A surface of strands and loops poses a mixed chemical problem: a binder must replace the water around exposed polar groups while also fitting against nonpolar side chains. The site considered here, on a bacterial DUF2141 domain-containing protein, combines backbone edges with aromatic, aliphatic and acidic residues. All structures and binding effects below come from modelling, and none is an experimental finding.

Target sequence: MAGTAPITMGTMNMTMAIITVITIMTIRMSKDVSVTRFLFACLLATLSAAPASAQVVEECDWVASAQTIVEPWEANTRTFSNGKVRLALLDTVEPAAGAMHILVLSPPIGELGDRQCRVISFSKGIGFTGIDFGQLNADYDPSRGLMFRVPGSIFENDVQRPKIIVFTVNQATGDITVDLD

Starting design, a 69-residue minibinder: QDLLYYYEMYPYLAPAQDDEQAQEEARERVLRELEAAGLGSRRSREALEEAFEAFEDGDEARARRLLEQ

Predicted structure:
Amino acid sequence: MAGTAPITMGTMNMTMAIITVITIMTIRMSKDVSVTRFLFACLLATLSAAPASAQVVEECDWVASAQTIVEPWEANTRTFSNGKVRLALLDTVEPAAGAMHILVLSPPIGELGDRQCRVISFSKGIGFTGIDFGQLNADYDPSRGLMFRVPGSIFENDVQRPKIIVFTVNQATGDITVDLD
Amino acid sequence: QDLLYYYEMYPYLAPAQDDEQAQEEARERVLRELEAAGLGSRRSREALEEAFEAFEDGDEARARRLLEQ
Repeated sequence: MAGTAPITMGTMNMTMAIITVITIMTIRMSKDVSVTRFLFACLLATLSAAPASAQVVEECDWVASAQTIVEPWEANTRTFSNGKVRLALLDTVEPAAGAMHILVLSPPIGELGDRQCRVISFSKGIGFTGIDFGQLNADYDPSRGLMFRVPGSIFENDVQRPKIIVFTVNQATGDITVDLD
Repeated sequence: QDLLYYYEMYPYLAPAQDDEQAQEEARERVLRELEAAGLGSRRSREALEEAFEAFEDGDEARARRLLEQ
């Protein structure tokens, strides 16, 4: 007789308690309209203040073609990782402000035996104003992987500014990161 | 061992095999790191160069064995 009601009441009490806690939390958020608006405004401000990623890495397209590779090719291409990684300097010969890009061929290898192909740009569709490819420096360590530094320039505030283009290549994932120093 | 740590840079810095000048540059890059760390004895440099040659010959196991001693 007594054993049946406690179990049923215990289950209903836990369910009611969970519903009550959720309801109270919902009501409190609703009743504090000023706090809710402030929290949304703070959240929106942080989202709208997303860090400007000036550099982009895109899949190869018209920017990366044989005719955009800067000549002489032997001075403007480099290989690493026993030939698995290839870099090339690209010049799209576009209007004034930024035509220079970096081609990256790297693992993973596709089903047809092709390497991943990416283009490093200053911003979407816009290259750097200069890249000193002859001064490209490469490094590796276990924590950073294969990392490159190359002097370049950008157009910023109506002037050309020198920058160091820093990028990493993860050959296991294909991820490429790019930053300016 | 310290030599193996510096050797591990070479497989990543090494160019395509038909580029002997770039191979020499990659070797020197690794050796400069070794010397900057104060580890650039003649014996250590010679061991790394033998390991580089073994790697370039496609024998990575031999390259590592040369350095584990």

The site has two main stretches, target Thr79 to Gly83 and Ala138 to Leu146. Binder Tyr12, in helix 1, and Ala14 and Ala16, in the following loop, hydrogen-bond to the first through their backbones. At the second, binder Tyr12 rests on target Tyr140 and Leu13 on Ala138 and Asp139. That aspartate forms a salt bridge with binder Arg29 but also lies near the like charge of binder Glu33.

Each variant is compared with the parent sequence, meaning the best design so far. Residues numbered up to 69 are the binder's, and all higher numbers are the target's.

## Variant 1: position 11

With p.Pro11Gln applied, predicted binding to the target is enhanced. Both residues only graze target Ser81 and Asn82, and the gains appear elsewhere: binder Tyr5 now lies against Tyr140, and Tyr12 reaches Gly145 and Leu146. Removing a proline restores a backbone NH and relaxes a constraint, which may let helix 1 settle more closely. The swap is carried forward.

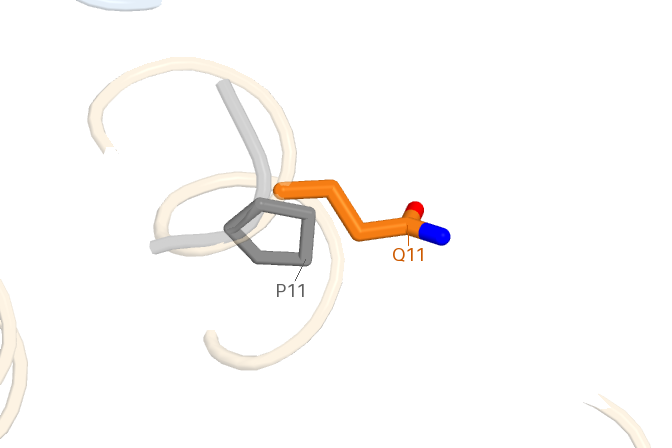
Close-up of p.Pro11Gln, with the old side chain gray and the new one orange; target residues, blue in these close-ups, are too distant to be drawn here. Throughout, dashed lines are the polar contacts of just the one model drawn; some don't hold up in repeat predictions, and the text doesn't count them.

## Variant 2: positions 9 and 12

Consider p.Met9Pro/p.Tyr12Thr, which is predicted to worsen binding greatly. No reliable pose emerges. In the parent sequence, Met9 touches target Tyr140, while Tyr12 covers Tyr140, Gly145 and Leu146 and bonds to Ser81. Proline could disrupt the helix, and threonine is probably too short to replace the ring, but their effects cannot be separated.

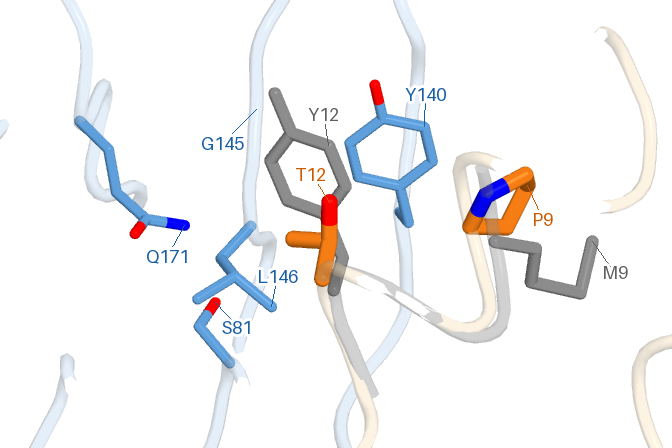
Close-up of p.Met9Pro/p.Tyr12Thr with target Ser81, Tyr140, Gly145, Leu146 and Gln171.

## Variant 3: position 14

Introducing p.Ala14Ile is expected to lower binding sharply. Isoleucine keeps the backbone hydrogen bonds to target Ser81 and Asn82 and adds side-chain contact with Asn82. However, the loop's other contacts shift: binder Pro15 engages Thr79 and Gly83, Gln17 bonds to Asn82, and Ala16 loses its hold on Thr79. A bulky, branched side chain seems to fit here only by displacing its neighbors, so added contacts need not mean a better fit.

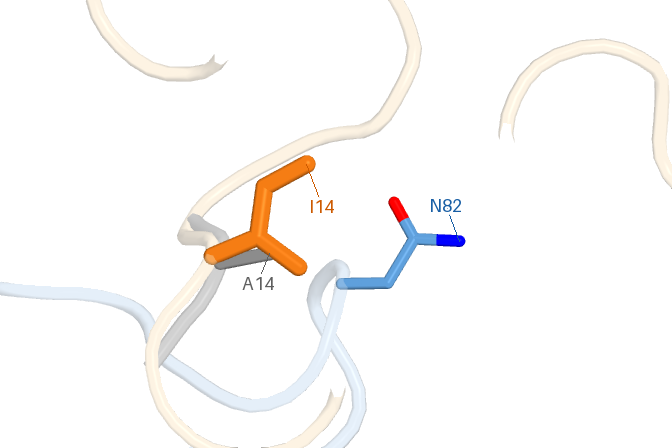
Close-up of p.Ala14Ile with target Asn82.

## Variant 4: position 14

With p.Ala14Pro applied, modelled binding is severely reduced, and the binder has no dependable placement. Ala14 pairs its backbone with that of target Ser81 and Asn82. Proline has no amide hydrogen to donate and restricts backbone angles, either of which could spoil that pairing.

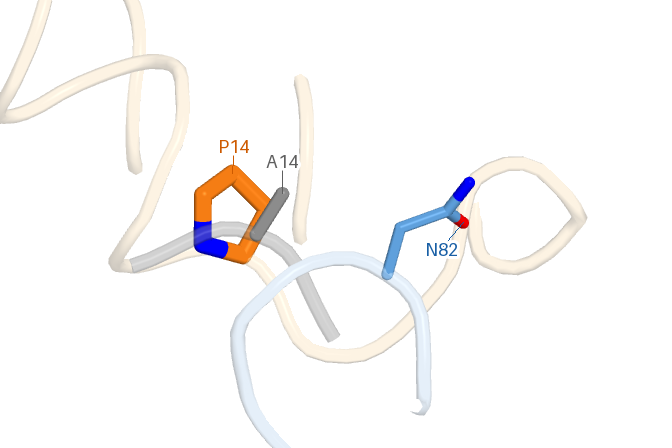
Close-up of p.Ala14Pro with target Asn82.

## Variant 5: position 9

Consider p.Met9Leu, which tends to worsen binding in the model. Leucine still meets target Tyr140, but binder Leu13 loses contact with Asp139. The branched side chain may be less adaptable than methionine's flexible one, nudging the next helical turn out of place.

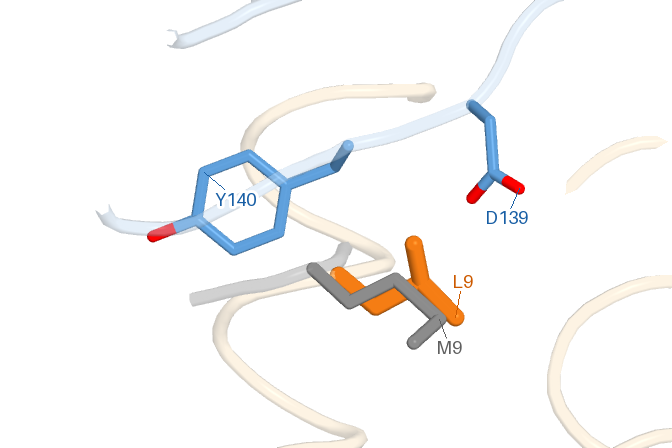
Close-up of p.Met9Leu with target Asp139 and Tyr140.

## Variant 6: positions 8 and 9

Introducing p.Glu8Val/p.Met9Val lowers predicted binding drastically and leaves the pose uncertain. In the parent sequence, Glu8 brushes target Tyr140 and Met9 sits against it. Adjacent valines shorten the reach toward that ring and are poor helix formers. Both effects are plausible, and neither swap can be singled out.

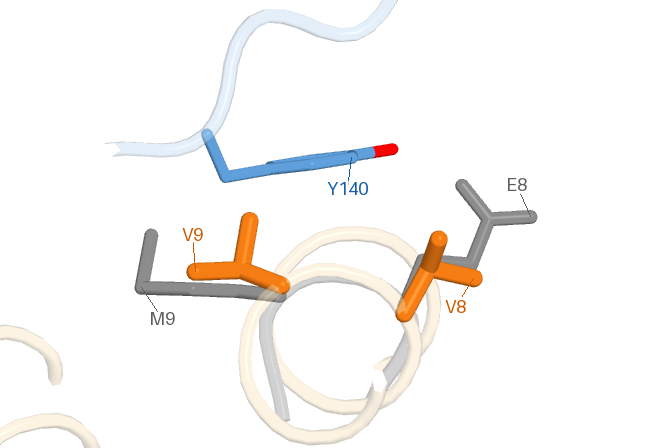
Close-up of p.Glu8Val/p.Met9Val, laid onto the parent sequence's pose, with target Tyr140.

## Variant 7: position 16

With p.Ala16Leu applied, binding is presumably much weaker, according to the prediction. Ala16 lies against target Thr79 and hydrogen-bonds to it through its backbone. Leu16 instead meets Ala138 and Asp139, because the binder adopts a different pose. The larger side chain apparently suits the original spot less well than the alanine does.

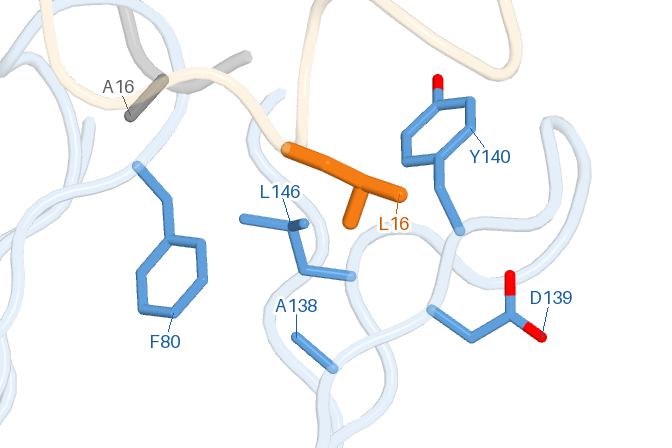
Close-up of p.Ala16Leu, with the old binder laid onto the new pose, showing target Phe80, Ala138, Asp139, Tyr140 and Leu146.

## Variant 8: position 15

Consider p.Pro15Ser, for which computed binding is far worse. The model cannot place this variant with confidence. Pro15 makes only glancing contact with target Thr79, Phe80, Asn82 and Gly83, so lost contacts explain little. More likely, its rigid ring shapes the loop and presents the neighboring backbone for hydrogen bonding.

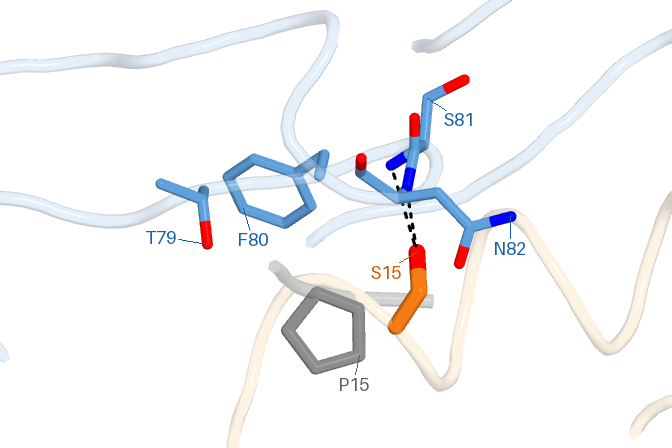
Close-up of p.Pro15Ser with target Thr79, Phe80, Ser81 and Asn82.

## Variant 9: positions 14 and 24

Introducing p.Ala14Ser/p.Glu24Arg is predicted to raise binding. Ser14 preserves the backbone pairing with target Ser81 and Asn82, and its hydroxyl adds a hydrogen bond to the Asn82 backbone. A small polar group appears to suit this edge. Position 24, in helix 2, has no lasting target contact before or after, though reversing its charge could act indirectly. The credit therefore belongs to the pair, and both swaps join the parent sequence.

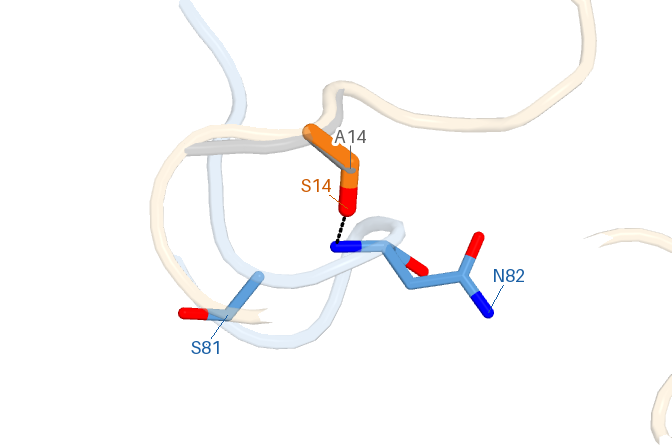
Close-up of p.Ala14Ser with target Ser81 and Asn82.

## Variant 10: positions 9 and 15

With p.Met9Ile/p.Pro15Tyr applied, expected binding falls steeply, and no convincing pose is found. The variant puts a branched residue where Met9 meets target Tyr140 and removes the loop proline beside Thr79 and Asn82. Earlier swaps at each position fare poorly on their own, so either could be responsible.

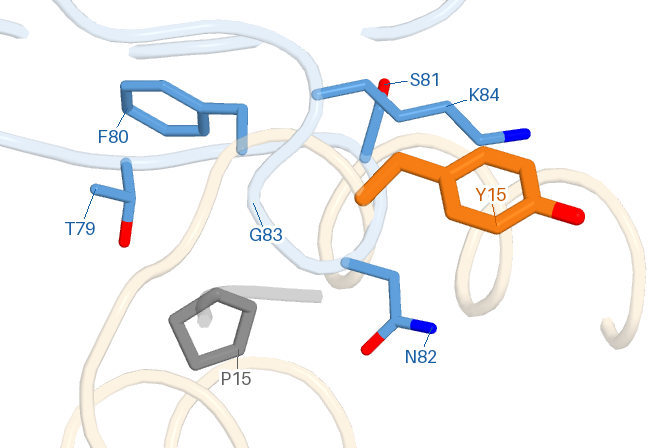
Close-up of p.Pro15Tyr, laid onto the parent sequence's pose, with target Thr79 through Lys84.

## Variant 11: positions 5 and 12

Consider p.Tyr5Ser/p.Tyr12Phe, which greatly worsens modelled binding. The pose shifts. Where Tyr5 lies across target Tyr140 and Pro142, Ser5 hydrogen-bonds to them and keeps touching Pro142. Phe12 stays on Tyr140 and Leu146 and reaches Phe80, Ala138 and Asp139, but loses the bonds to Ser81.

Binder Ser14 also lets go of Ser81, and Leu13 leaves Ala138 and Asp139. New contacts from binder Tyr6 and Met9 to Pro142, and a salt bridge from binder Glu60 to target Lys84, evidently do not compensate. Either swap could drive the shift.

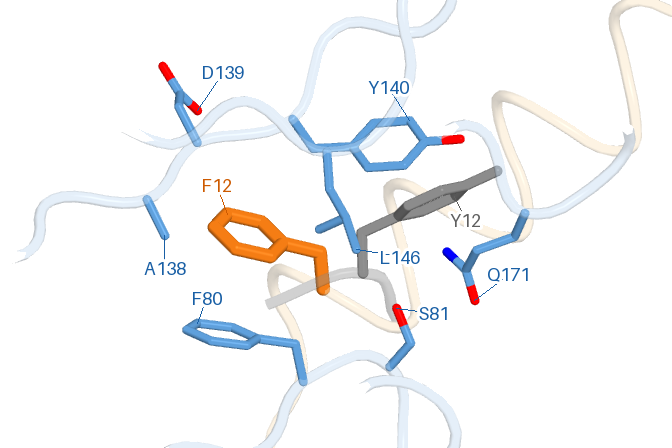
Close-up of p.Tyr12Phe with target Phe80, Ser81, Ala138, Asp139, Tyr140, Leu146 and Gln171.

## Variant 12: position 5

Introducing p.Tyr5Phe should leave binding essentially intact, by the model's estimate. Phenylalanine covers target Tyr140 and Pro142 as tyrosine does, suggesting that the ring does the work and the hydroxyl is dispensable. The parent sequence keeps Tyr5.

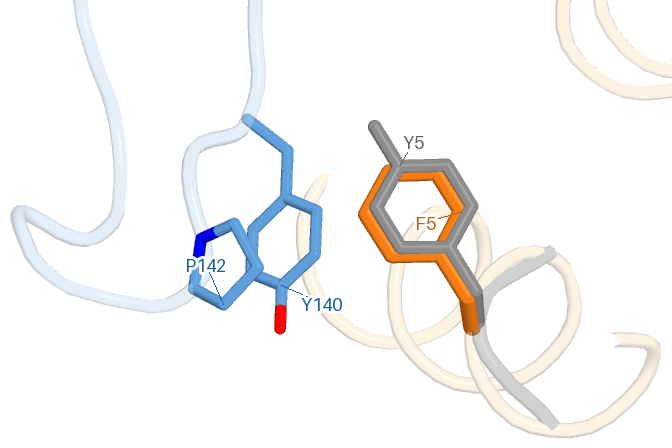
Close-up of p.Tyr5Phe with target Tyr140 and Pro142.

## Variant 13: position 16

With p.Ala16Tyr applied, predicted binding is reduced. Tyr16 retains the backbone bond and side-chain contact with target Thr79 and also reaches Gly83, so the contacts do not explain the decline. Tyrosine is larger than leucine yet keeps this hold, which argues against a simple size limit, although neither matches alanine.

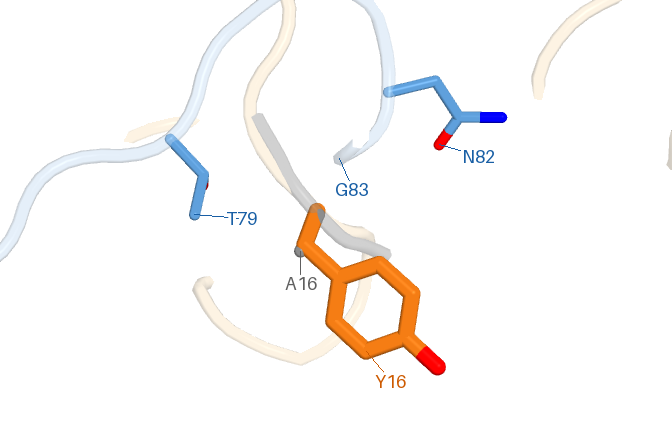
Close-up of p.Ala16Tyr with target Thr79, Asn82 and Gly83.

## Variant 14: position 9

Consider p.Met9Lys, which tends to improve computed binding. Lysine keeps the contact with target Tyr140 and adds a salt bridge to Asp139, while binder Glu33 no longer sits close to that acid. Like methionine and unlike leucine, lysine is unbranched. It can plausibly lay its carbon chain along the ring while delivering a positive charge to the carboxylate. The swap enters the parent sequence.

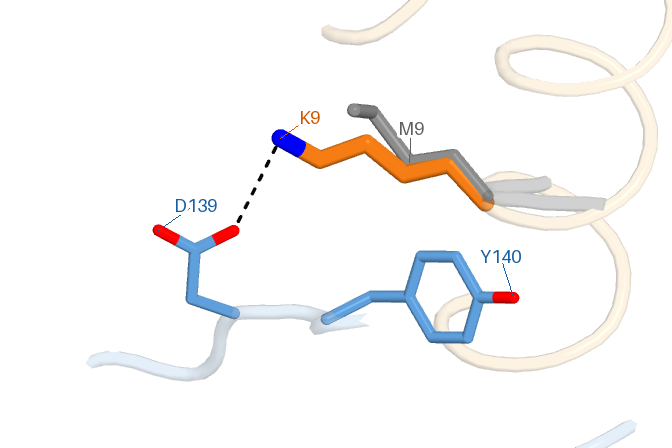
Close-up of p.Met9Lys with target Asp139 and Tyr140.

## Variant 15: position 5

Introducing p.Tyr5Phe, now alongside Lys9, leaves predicted binding about the same. The ring again rests on target Tyr140 and Pro142, supporting the view that the hydroxyl contributes little. Tyr5 stays.

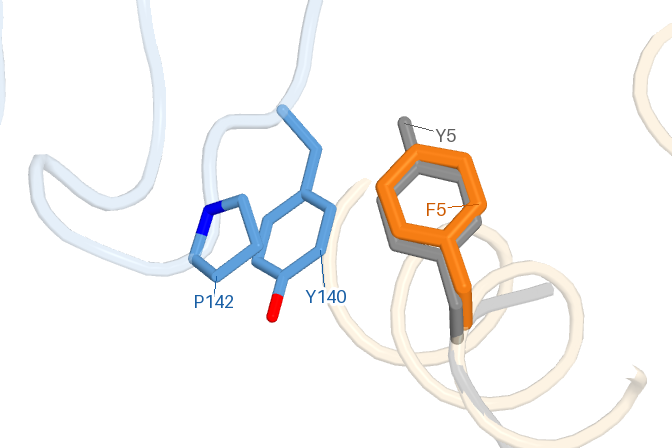
Close-up of p.Tyr5Phe with target Tyr140 and Pro142.

## Variant 16: positions 8 and 12

With p.Glu8Ile/p.Tyr12Gln applied, binding is expected to be reduced. Ile8 touches target Tyr140 but cannot make the hydrogen bond that Glu8 now forms with it. Gln12 keeps the backbone pairing with Ser81 and the contact with Tyr140, and bonds to Gln171, but gives up Gly145, Leu146 and a further bond to Ser81. Binder Tyr5 and Lys9 also come off Tyr140, and Glu33 is again near Asp139. The fit around Tyr140 seems to loosen, though each swap's share is unknown.

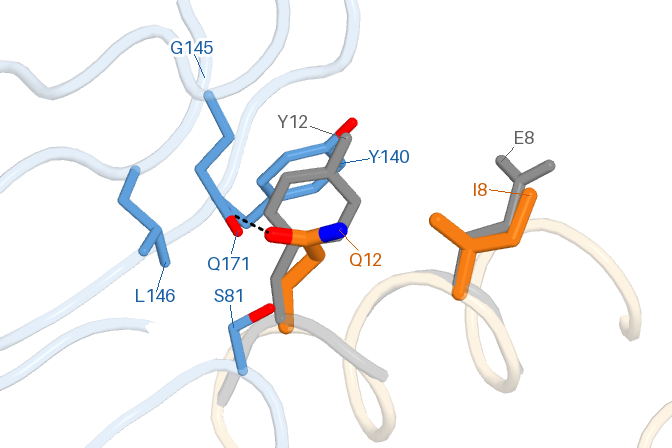
Close-up of p.Glu8Ile/p.Tyr12Gln with target Ser81, Tyr140, Gly145, Leu146 and Gln171.

## Variant 17: position 13

Consider p.Leu13Tyr, which is predicted to weaken binding severely. Leu13 fits against target Ala138 and Asp139. Tyr13 leaves Ala138, lies on Asp139 and Tyr140, and hydrogen-bonds to the aspartate and the Tyr140 backbone. Meanwhile, binder Lys9 loses its salt bridge and Gln17 its hydrogen bond to Asn82. The larger ring probably competes with lysine for the space around Asp139.

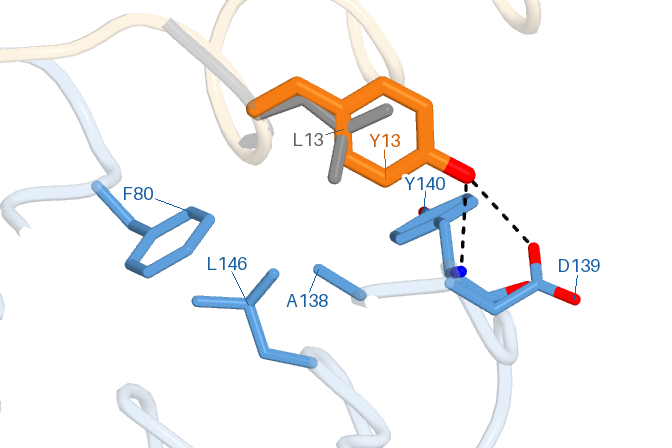
Close-up of p.Leu13Tyr with target Phe80, Ala138, Asp139, Tyr140 and Leu146.

## What the predictions favor

The best design overall is variant 14, carrying p.Met9Lys/p.Pro11Gln/p.Ala14Ser/p.Glu24Arg. Its predicted binding is far better than that of the starting design, and its interface is modelled with confidence.

Final sequence: QDLLYYYEKYQYLSPAQDDEQAQREARERVLRELEAAGLGSRRSREALEEAFEAFEDGDEARARRLLEQ

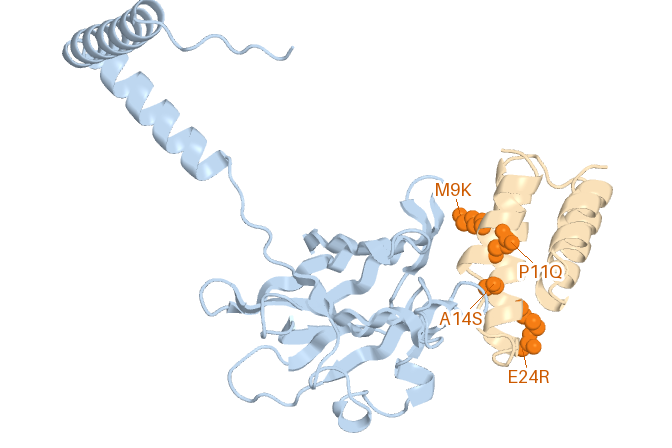
The whole final complex, with the target pale blue, the binder pale orange and the side chains that differ from the start as orange spheres.

The predictions favor a helix that surrounds target Tyr140. Position 5 takes tyrosine or phenylalanine, Glu8 supplies a hydrogen bond, and Tyr12 links this patch to Gly145, Leu146 and Ser81. Positions 8 and 12 change only in paired swaps, so their individual needs are less certain. Target Asp139 is best met by positive charge from Lys9 and Arg29, with aliphatic Leu13 alongside and acidic side chains kept away.

Along target Thr79 to Asn82, the models prefer a closely fitted backbone: small Ser14, rigid Pro15 and Ala16, supported by Gln17 and Phe55 at Asn82. Proline helps at position 15, but glutamine is preferred to it at 11.

The choices to avoid, on these predictions, are branched residues at 9, tyrosine at 13, isoleucine or proline at 14, and leucine or tyrosine at 16. New contacts are favored when they leave the existing backbone bonds and the Asp139 salt bridges in place.